# Replacements in a minibinder against a Chitinophaga sigma factor domain protein

The target is the RNA polymerase sigma factor 70 region 4 type 2 domain-containing protein from Chitinophaga.

Target sequence: MEVQDQLIFLQKLQDGDLQAFEQLYRDTRAWLVVVAITIVKEEAIAEEIVQDFFINCWKEQTFTGTTFTRLEALKAYLHRYIKNVSLNVYRKESTRKKRIAEIMIPEDHVLQNDLLEPEELTNRISSALDSLTPREQTSFVLAYIHQKTRREIASQMQVSENTVKTQLRIALKKMREVLNLTN

Starting binder sequence: MSRFVRRLFAELEPLARSVFKKREERFEERKGGKLTREDRRRLRRAFERFYRRFLRAFAQYILFVIEVDDD

Folding the sequences together gives this model.
């Protein structure tokens, strides 16, 4: 999305525009569900978390009057929120079990079957990961597939937290370059 | 064959399997009896569809991570 188009989209969202809100949902739902899945380990619970979040955002007009100036900042807010809610649900679910799973029937929109050539994107991601050293790849996998903190990664890899921070920064930079995201 | 490619999918497929297991358990519970050959084939196809969607959504998550995790 071009910078000018991002500013227009953010302004509409901040004005409470329904179509902008629906576009935000369509554009972010799938990966937010994956974020929740990596934490709660159950598709139905993850889908409920994300659905409930967006329902509440509309009801409370969460984005009206906000001051996001970059789409990336908005996405970072969504990611942090979903991660935090998912961690809370995961902790509670370990004591409370399964009732949520029976209630949730995935409505399924983006995740279900609007399949449109995920093979190319997945292959590009896989190739980008090939550009990483083994240590960078291990740090990446632990951080983003297993949701480990830098402290936990450092302990497991027997390196300093500063080393983990550097490995992740380099890994993300290399992947950005290989995926041509600066173009 | 790259170790990085194998390692990535070696991490993602078990995660997807673990997540899908709840859907399998619900199907078995509702069935009430032993799964037939057709039931197993139906579950296998359902997992394949889920896994393709999971991989696509995970790739979108990685793109987000790459775009946002700047200092």
């Amino acid at each position: 999305m071009e910078v000018q188009d991002q500013l227009i989209f953010l302004q509409k969202l901040q004005d409470g525009d329904l179509q902008a809100f629906e576009q935000l949902y369509r554009d972010t739902r799938a990966w937010l569900v994956v974020v929740a899945i990596t934490i709660v380990k159950e598709e139905a619970i993850a889908e409920e978390i994300v659905q409930d979040f967006f329902i509440n955002c509309w009801k409370e007009q969460t984005f009206t009057g906000t001051t996001f100036t970059r789409l990336e900042a908005l996405k970072a807010y969504l990611h942090r929120y979903i991660k935090n809610v998912s961690l809370n649900v995961y902790r509670k679910e370990s004591t409370r079990k399964k009732r949520i799973a029976e209630i949730m029937i995935p409505e399924d929109h983006v995740l279900q079957n609007d399949l449109l050539e995920p093979e190319e994107l997945t292959n590009r991601i896989s190739s980008a990961l090939d550009s990483l050293t083994p240590r960078e790849q291990t740090s990446f996998v632990l951080a983003y597939i297993h949701q480990k903190t830098r402290r936990e990664i450092a302990s497991q890899m027997q390196v300093s937290e500063n080393t983990v921070k550097t490995q992740l920064r380099i890994a993300l930079k290399k992947m950005r370059e290989v995926l041509n995201l600066t173009n | 064959m790259s170790r990085f490619v194998r390692r990535l999918f070696a991490e993602l497929e078990p995660l997807a399997r673990s997540v899908f297991k709840k859907r399998e358990e619900r199907f078995e519970e509702r069935k009430g009896g032993k799964l037939t050959r057709e039931d197993r084939r139906r579950l296998r196809r359902a997992f394949e569809r889920f896994y393709r969607r999971f991989l696509r959504a995970f790739a979108q998550y990685i793109l987000f991570v790459i775009e946002v995790d700047d200092d």

All structures and binding effects here are computed, not measured, and may be mistaken.

## Phe54Val, Arg56Lys and Glu67Asp

All three residues lie in the binder's second helix and only graze the target: Phe54 at Val34 and Ile37, Arg56 around Pro118, and Glu67 at Glu72 and Lys75. Computed against the incumbent, here the starting design, the replacements are strongly negative for binding. The variant cannot be placed reliably on the target, a result these light contacts do not explain.

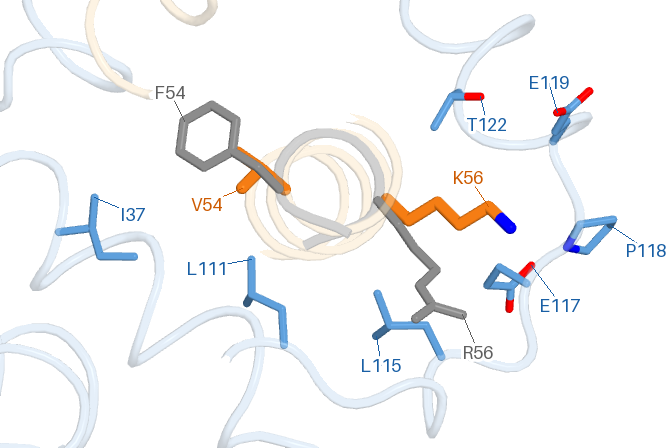
Arg56Lys and Phe54Val near target Ile37, Leu115 and Pro118, with old side chains gray, new ones orange and target residues blue. The close-ups each come from a single predicted structure, whose polar contacts are dashed; the text follows the consensus of the predictions, so the two can differ.

## Glu11Gln, Leu15Ile and Asp70Tyr

In the first helix, Glu11 rests on target Val141 and Ile145 and hydrogen-bonds to His146, while Leu15 meets target Lys41. Asp70, in the tail, has no lasting partner. In silico, affinity declines sharply relative to the incumbent. Gln11 keeps only the hydrogen bond, Ile15 just brushes target Ile145, and Tyr70 stays free. These modest losses hardly account for so large a decline.

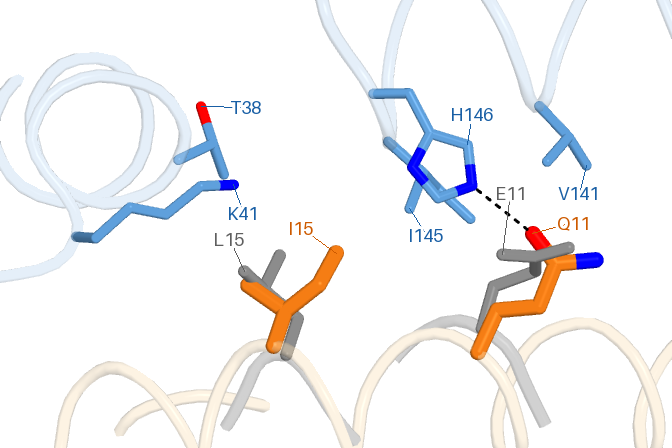
Glu11Gln and Leu15Ile with target Lys41, Val141, Ile145 and His146.

## Glu11Ser, Phe64Val and Ile66Asp

Alongside Glu11, the partner of target His146, two second-helix residues change. Phe64 sits among target Trp31, Lys75, Ala76 and His79, and Ile66 against target Met175, Arg176 and Leu181. The variant is predicted to engage the target far less strongly than the incumbent does. No dependable complex emerges. Removing an aromatic ring and putting a charge in a largely nonpolar site are both plausible causes.

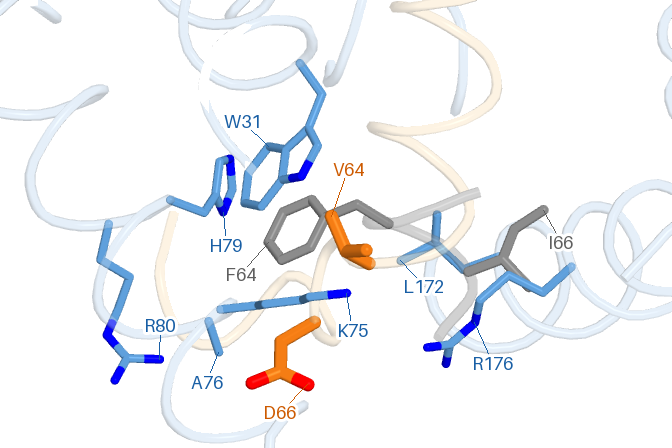
Phe64Val and Ile66Asp with target Trp31, Lys75, His79 and Arg176.

## Ser18Lys, Phe58Leu and Ile66Val

Ser18, in the first helix, skims target Lys41. Phe58, in the second, bridges target Val34 and Ile145, and Ile66 occupies the site at target Met175. Following these replacements, the target is expected to be bound less well than by the incumbent. Lys18 finds no partner, while Leu58 and Val66 keep their neighbours, Val66 adding target Leu179. Elsewhere, Glu11 loses target Val141 and His146, and Leu63 loses target Leu121, so the binder may sit less snugly overall.

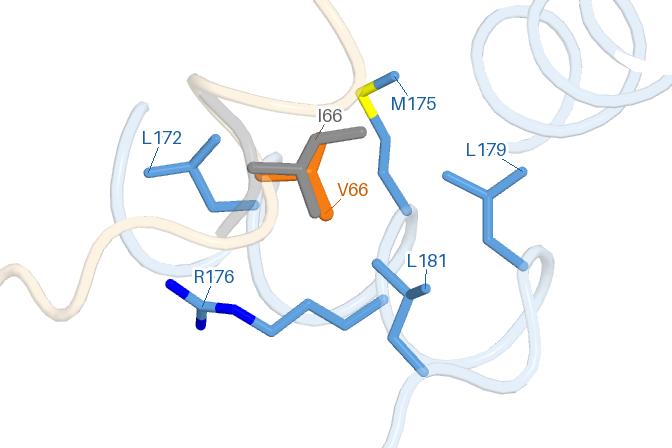
Ile66Val with target Met175, Arg176, Leu179 and Leu181.

## Ser18Glu, Arg49Lys and Tyr61Ser

Ser18 is peripheral, and Arg49, in the second helix, has no steady partner. Further along, Tyr61 lies against target Trp31, Val35 and Tyr144 and hydrogen-bonds to Gln147. Of the two designs, the incumbent is by far the better predicted binder. The variant's position is unresolved. Serine is probably too small to cover the surface that the ring occupied, although its effect is not isolated.

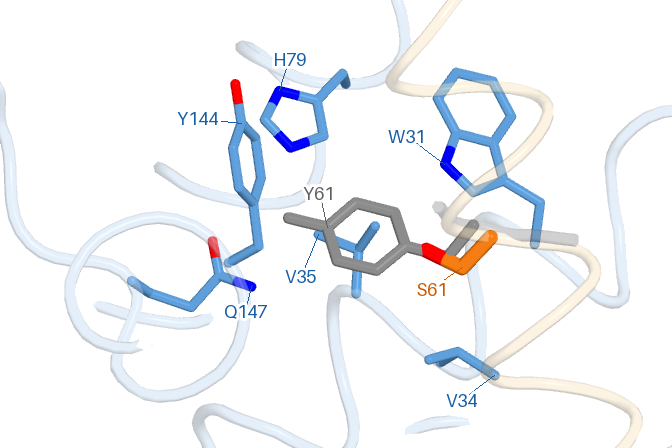
Tyr61Ser with target Trp31, Val35, Tyr144 and Gln147.

## Glu48Asn, Ala57Gly and Ile62Leu

Along the second helix, Glu48 makes no stable contact, Ala57 touches target Ala30 and Val34, and Ile62 meets target Ile125 and Phe140. Placed in the incumbent, these replacements shift predicted binding favorably, and all three are carried forward. Asn48 remains free, Gly57 makes only light contact, and Leu62 keeps both hydrophobic partners. Binder Arg49 gains a salt bridge to target Asp108. That pairing may contribute, but no single replacement can be credited.

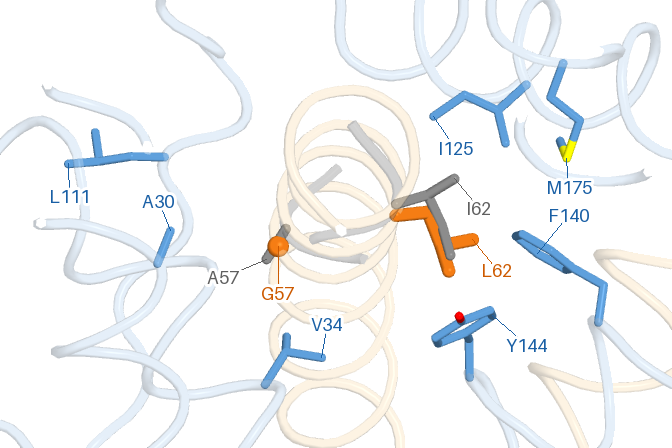
Ile62Leu and Ala57Gly with target Ala30, Val34, Ile125 and Phe140.

## Leu15Arg, Lys22Gly and Val65Gln

Leu15 now lies loosely by target Thr38, Lys41 and Ile145. Lys22, also in the first helix, leans on target Glu42, and Val65, in the second, on target Tyr144. The computed effect relative to the incumbent is strongly negative for binding. No reliable arrangement is found. Arginine near target Lys41, a helix-weakening glycine and a polar amide at a hydrophobic contact could each be responsible.

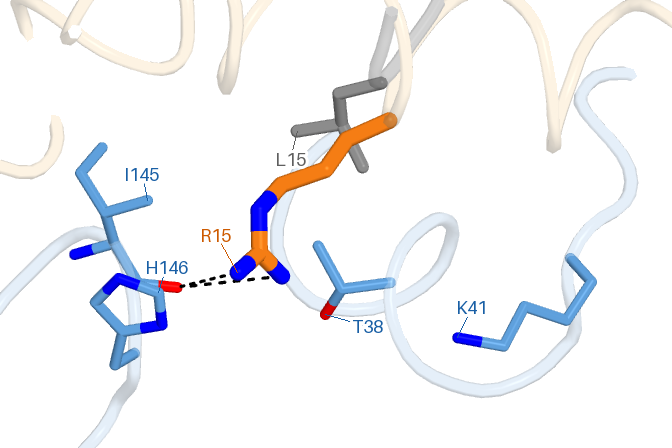
Leu15Arg with target Thr38, Lys41, Ile145 and His146.

## Arg30Phe, Arg49Leu and Arg53Asn

Arg30, in the first helix, grazes target Met104. In the second, Arg49 and Arg53 form salt bridges to target Asp108 and Glu43, respectively. Modelled affinity falls below the incumbent's. Phe30 settles against target Met104, but Leu49 and Asn53 lose touch with the target, and binder Arg23 leaves target Ile105. The new hydrophobic contact apparently cannot compensate for the lost charge pairs.

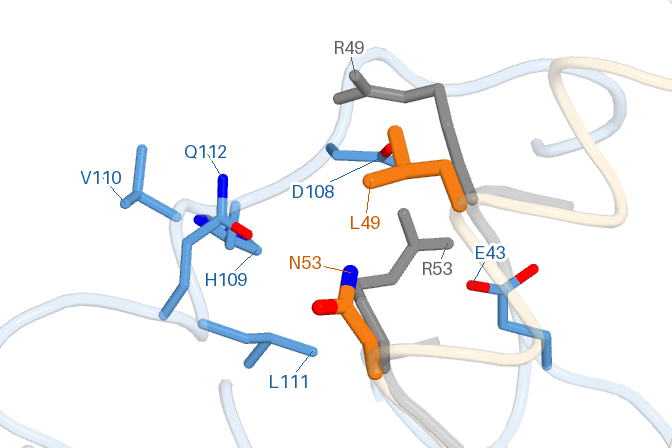
Arg49Leu and Arg53Asn with target Glu43, Asp108 and His109.

## Arg52Lys, Leu63Met and Asp69Thr

In the second helix, Arg52 brushes target Asp114 and Leu63 contacts target Leu181. Asp69, in the tail, hydrogen-bonds to target Tyr144 and touches Leu172. The variant is predicted to engage the target about as strongly as the incumbent, which is retained. Lys52 meets target Leu115, and flexible Met63 additionally reaches target Leu121 and Ile125. Thr69 trades its predecessor's hydrogen bond for a backbone one to target Arg176. The added contacts bring no evident net benefit.

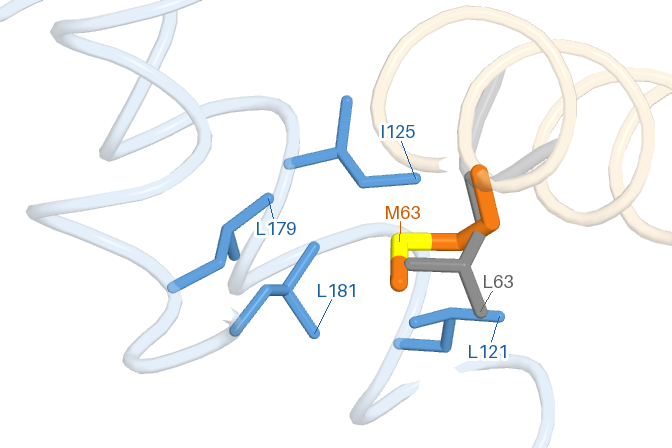
Leu63Met with target Leu121, Ile125, Leu179 and Leu181.

## Arg7Lys, Leu8Val and Phe64Pro

Early in the first helix, Arg7 lies on target Leu129 and Val141, and Leu8 on target Ser126. Phe64 fills the site between target Trp31 and His79. After these replacements, the target should be bound far less well than by the incumbent, according to the prediction. The binding geometry is undetermined. Proline is the likeliest cause, since it removes the ring and interrupts helical hydrogen bonding.

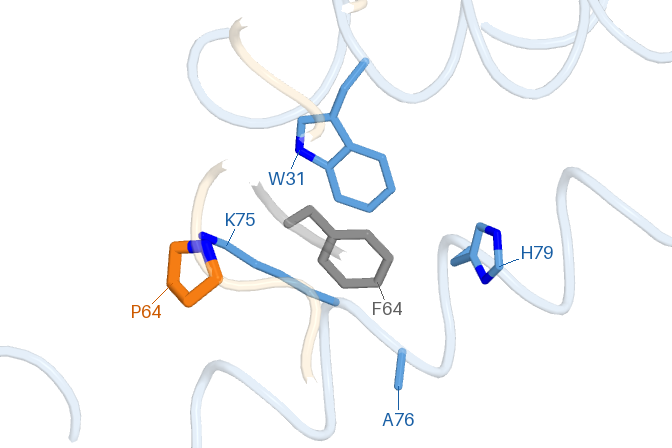
Phe64Pro, with the variant overlaid on the incumbent's pose, beside target Trp31, Lys75, Ala76 and His79.

## Leu8Met, Gly57Lys and Ala59Gly

Leu8 touches target Ser126. In the second helix, Gly57 faces target Ala30, Trp31 and Val34, and Ala59 rests on target Leu121 and Thr122. Between variant and incumbent, the prediction heavily favors the incumbent. Met8 reaches target Leu129 and Ile145, but Lys57 and Gly59 make only glancing contacts, and binder Arg26 loses its salt bridge to target Glu42. Lysine may be too bulky for position 57, and another glycine may loosen the helix.

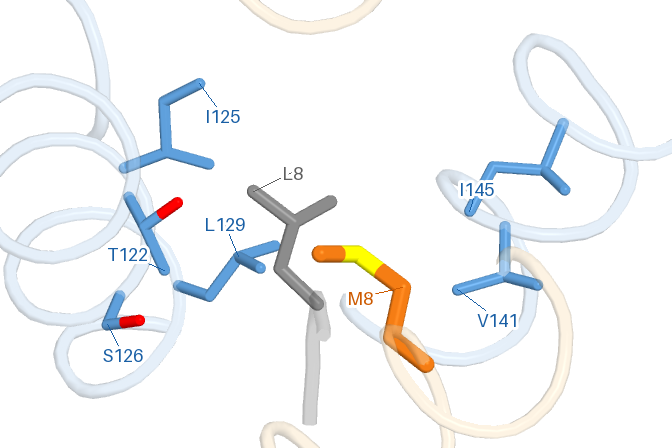
Leu8Met with target Ser126, Leu129, Val141 and Ile145.

## Val19Ala, Arg30Ala and Phe58Met

Val19, in the first helix, contacts target Ile37, Lys41 and Glu42, and Arg30 skims target Met104. Phe58 spans target Val34, Thr38 and Ile145. Introduced into the incumbent, the replacements leave predicted binding about where it was and are not kept. Ala19 retains target Glu42 and gains a backbone-to-backbone hydrogen bond with Glu43, while Ala30 touches nothing. Met58 still bridges target Val34 and Ile145, suggesting that this site does not require a ring.

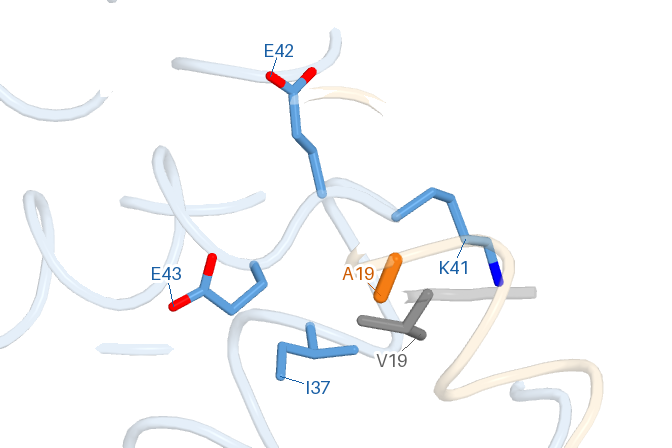
Val19Ala with target Ile37, Lys41, Glu42 and Glu43.

## Leu8Val, Arg53Glu and Phe64Tyr

Leu8 meets target Ser126, Arg53 pairs with target Glu43, and Phe64 adjoins target Trp31 and His79. Computed against the incumbent, this set is negative for binding. Val8 moves to target Ile145, and Tyr64 keeps the ring's contacts while adding a hydrogen bond to target His79. Glu53 loses the salt bridge, so charge reversal near an acidic surface is a reasonable, though untested, explanation.

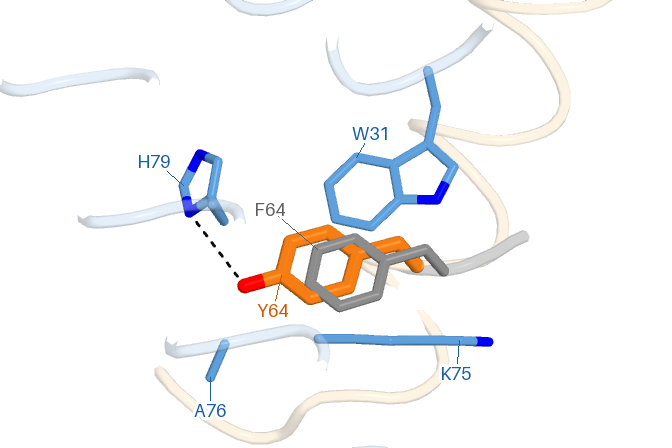
Phe64Tyr with target Trp31, Lys75, Ala76 and His79.

## Arg23Trp, Arg30Trp and Phe64Tyr

Arg23, in the first helix, forms salt bridges to target Glu43 and Asp108 and lies against Ile105 and Pro106. Arg30 grazes target Met104, and Phe64 occupies its site by target Trp31. In silico, affinity drops far below the incumbent's. The binder shifts: Trp23 scarcely reaches target Glu43, Trp30 has no partner, and Tyr64 keeps only target Trp31 and Lys75. Tyrosine fitted in the preceding variant, so suspicion falls mainly on the loss of Arg23's charge pairs.

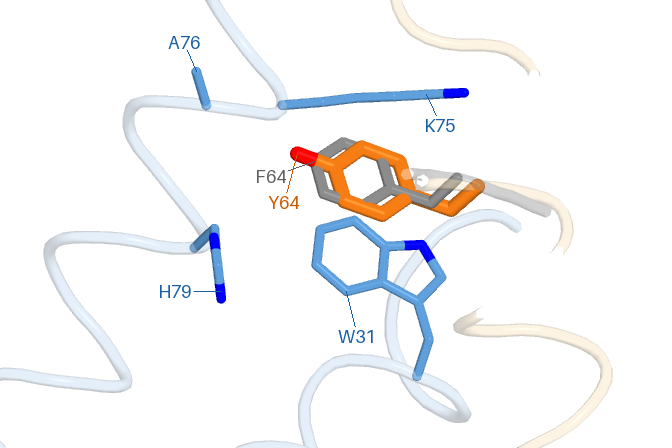
Phe64Tyr beside target Trp31, Lys75, Ala76 and His79.

## Val19Tyr, Tyr61His and Asp69Gly

Val19 sits against target Ile37, Lys41 and Glu42. Tyr61 contacts target Trp31 and Val35 and hydrogen-bonds to Gln147, while Asp69 engages target Tyr144 and Leu172. The variant is predicted to bind more strongly than the incumbent and succeeds it, with all three replacements kept. Tyr19 retains target Ile37 and Lys41 and forms a backbone hydrogen bond with Glu43. His61 hydrogen-bonds to target Trp31 and lies against it and Val34, whereas Gly69 is free. Binder Phe20 and Phe50 gain target Glu43 and Ile37, respectively. A closer fit along this region may explain the improvement.

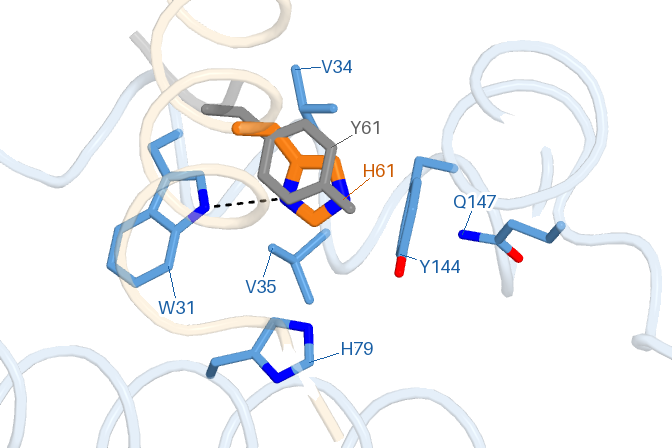
Tyr61His with target Trp31, Val34, Val35 and Gln147.

## Arg26Asp, Ala59Ile and Gln60Ile

Arg26, in the first helix, pairs with target Glu42, and Ala59 touches target Leu121. Gln60 lies on target Trp31 and hydrogen-bonds to the backbone at Asp27 and Trp31. With these replacements, the target is expected to be bound less well than by the incumbent. Asp26 loses the salt bridge, and Ile60 keeps target Trp31 but lacks the hydrogen bonds. Ile59 reaches target Ile125, but binder Leu62 loses it. The forfeited polar interactions probably outweigh any added packing.

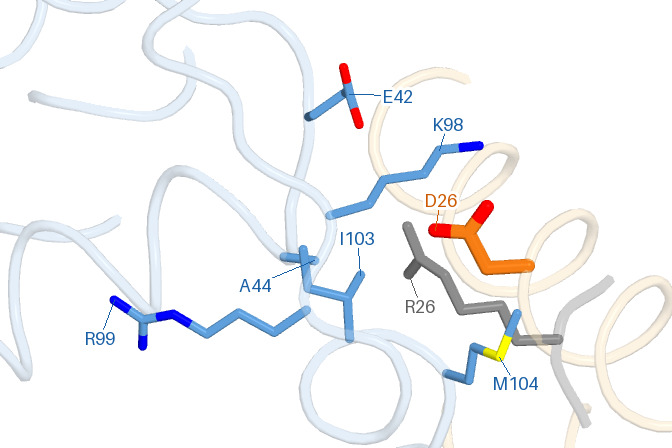
Arg26Asp with target Glu42, Arg99 and Ile103.

## The best design and the target's preferences

The best design combines Val19Tyr, Glu48Asn, Ala57Gly, Tyr61His, Ile62Leu and Asp69Gly. It is predicted to bind far better than the starting design, with a confidently modelled interface.

Final binder sequence: MSRFVRRLFAELEPLARSYFKKREERFEERKGGKLTREDRRRLRRAFNRFYRRFLRGFAQHLLFVIEVGDD

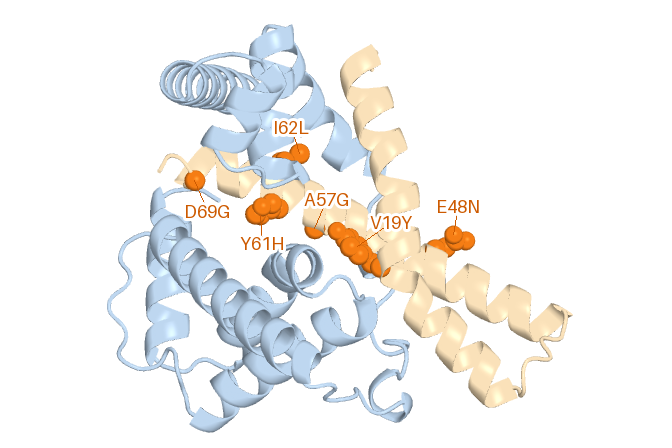
The whole final complex, with the target pale blue, the binder pale orange and side chains that differ from the start as orange spheres.

Because replacements always come in groups, preferences at single positions remain inferences. The predictions favor a largely hydrophobic second helix: phenylalanine or methionine at binder position 58 between target Val34 and Ile145, leucine at 62 against target Ile125 and Phe140, phenylalanine at 64 between target Trp31 and His79, and isoleucine at 66 by target Met175. Near target Trp31, they favor a small residue at 57, a hydrogen-bonding glutamine at 60 and a polar ring at 61. Tyrosine suits position 19, beside target Ile37 and Lys41.

The target's acidic Glu42, Glu43, Glu47 and Asp108 are predicted to prefer positive partners, supplied by binder Arg23, Arg26 and Arg49. The predictions disfavor removing these charges, making position 53 neutral or acidic, shrinking the rings at 61 and 64, placing polar or charged side chains at 65 and 66, and introducing proline into the second helix.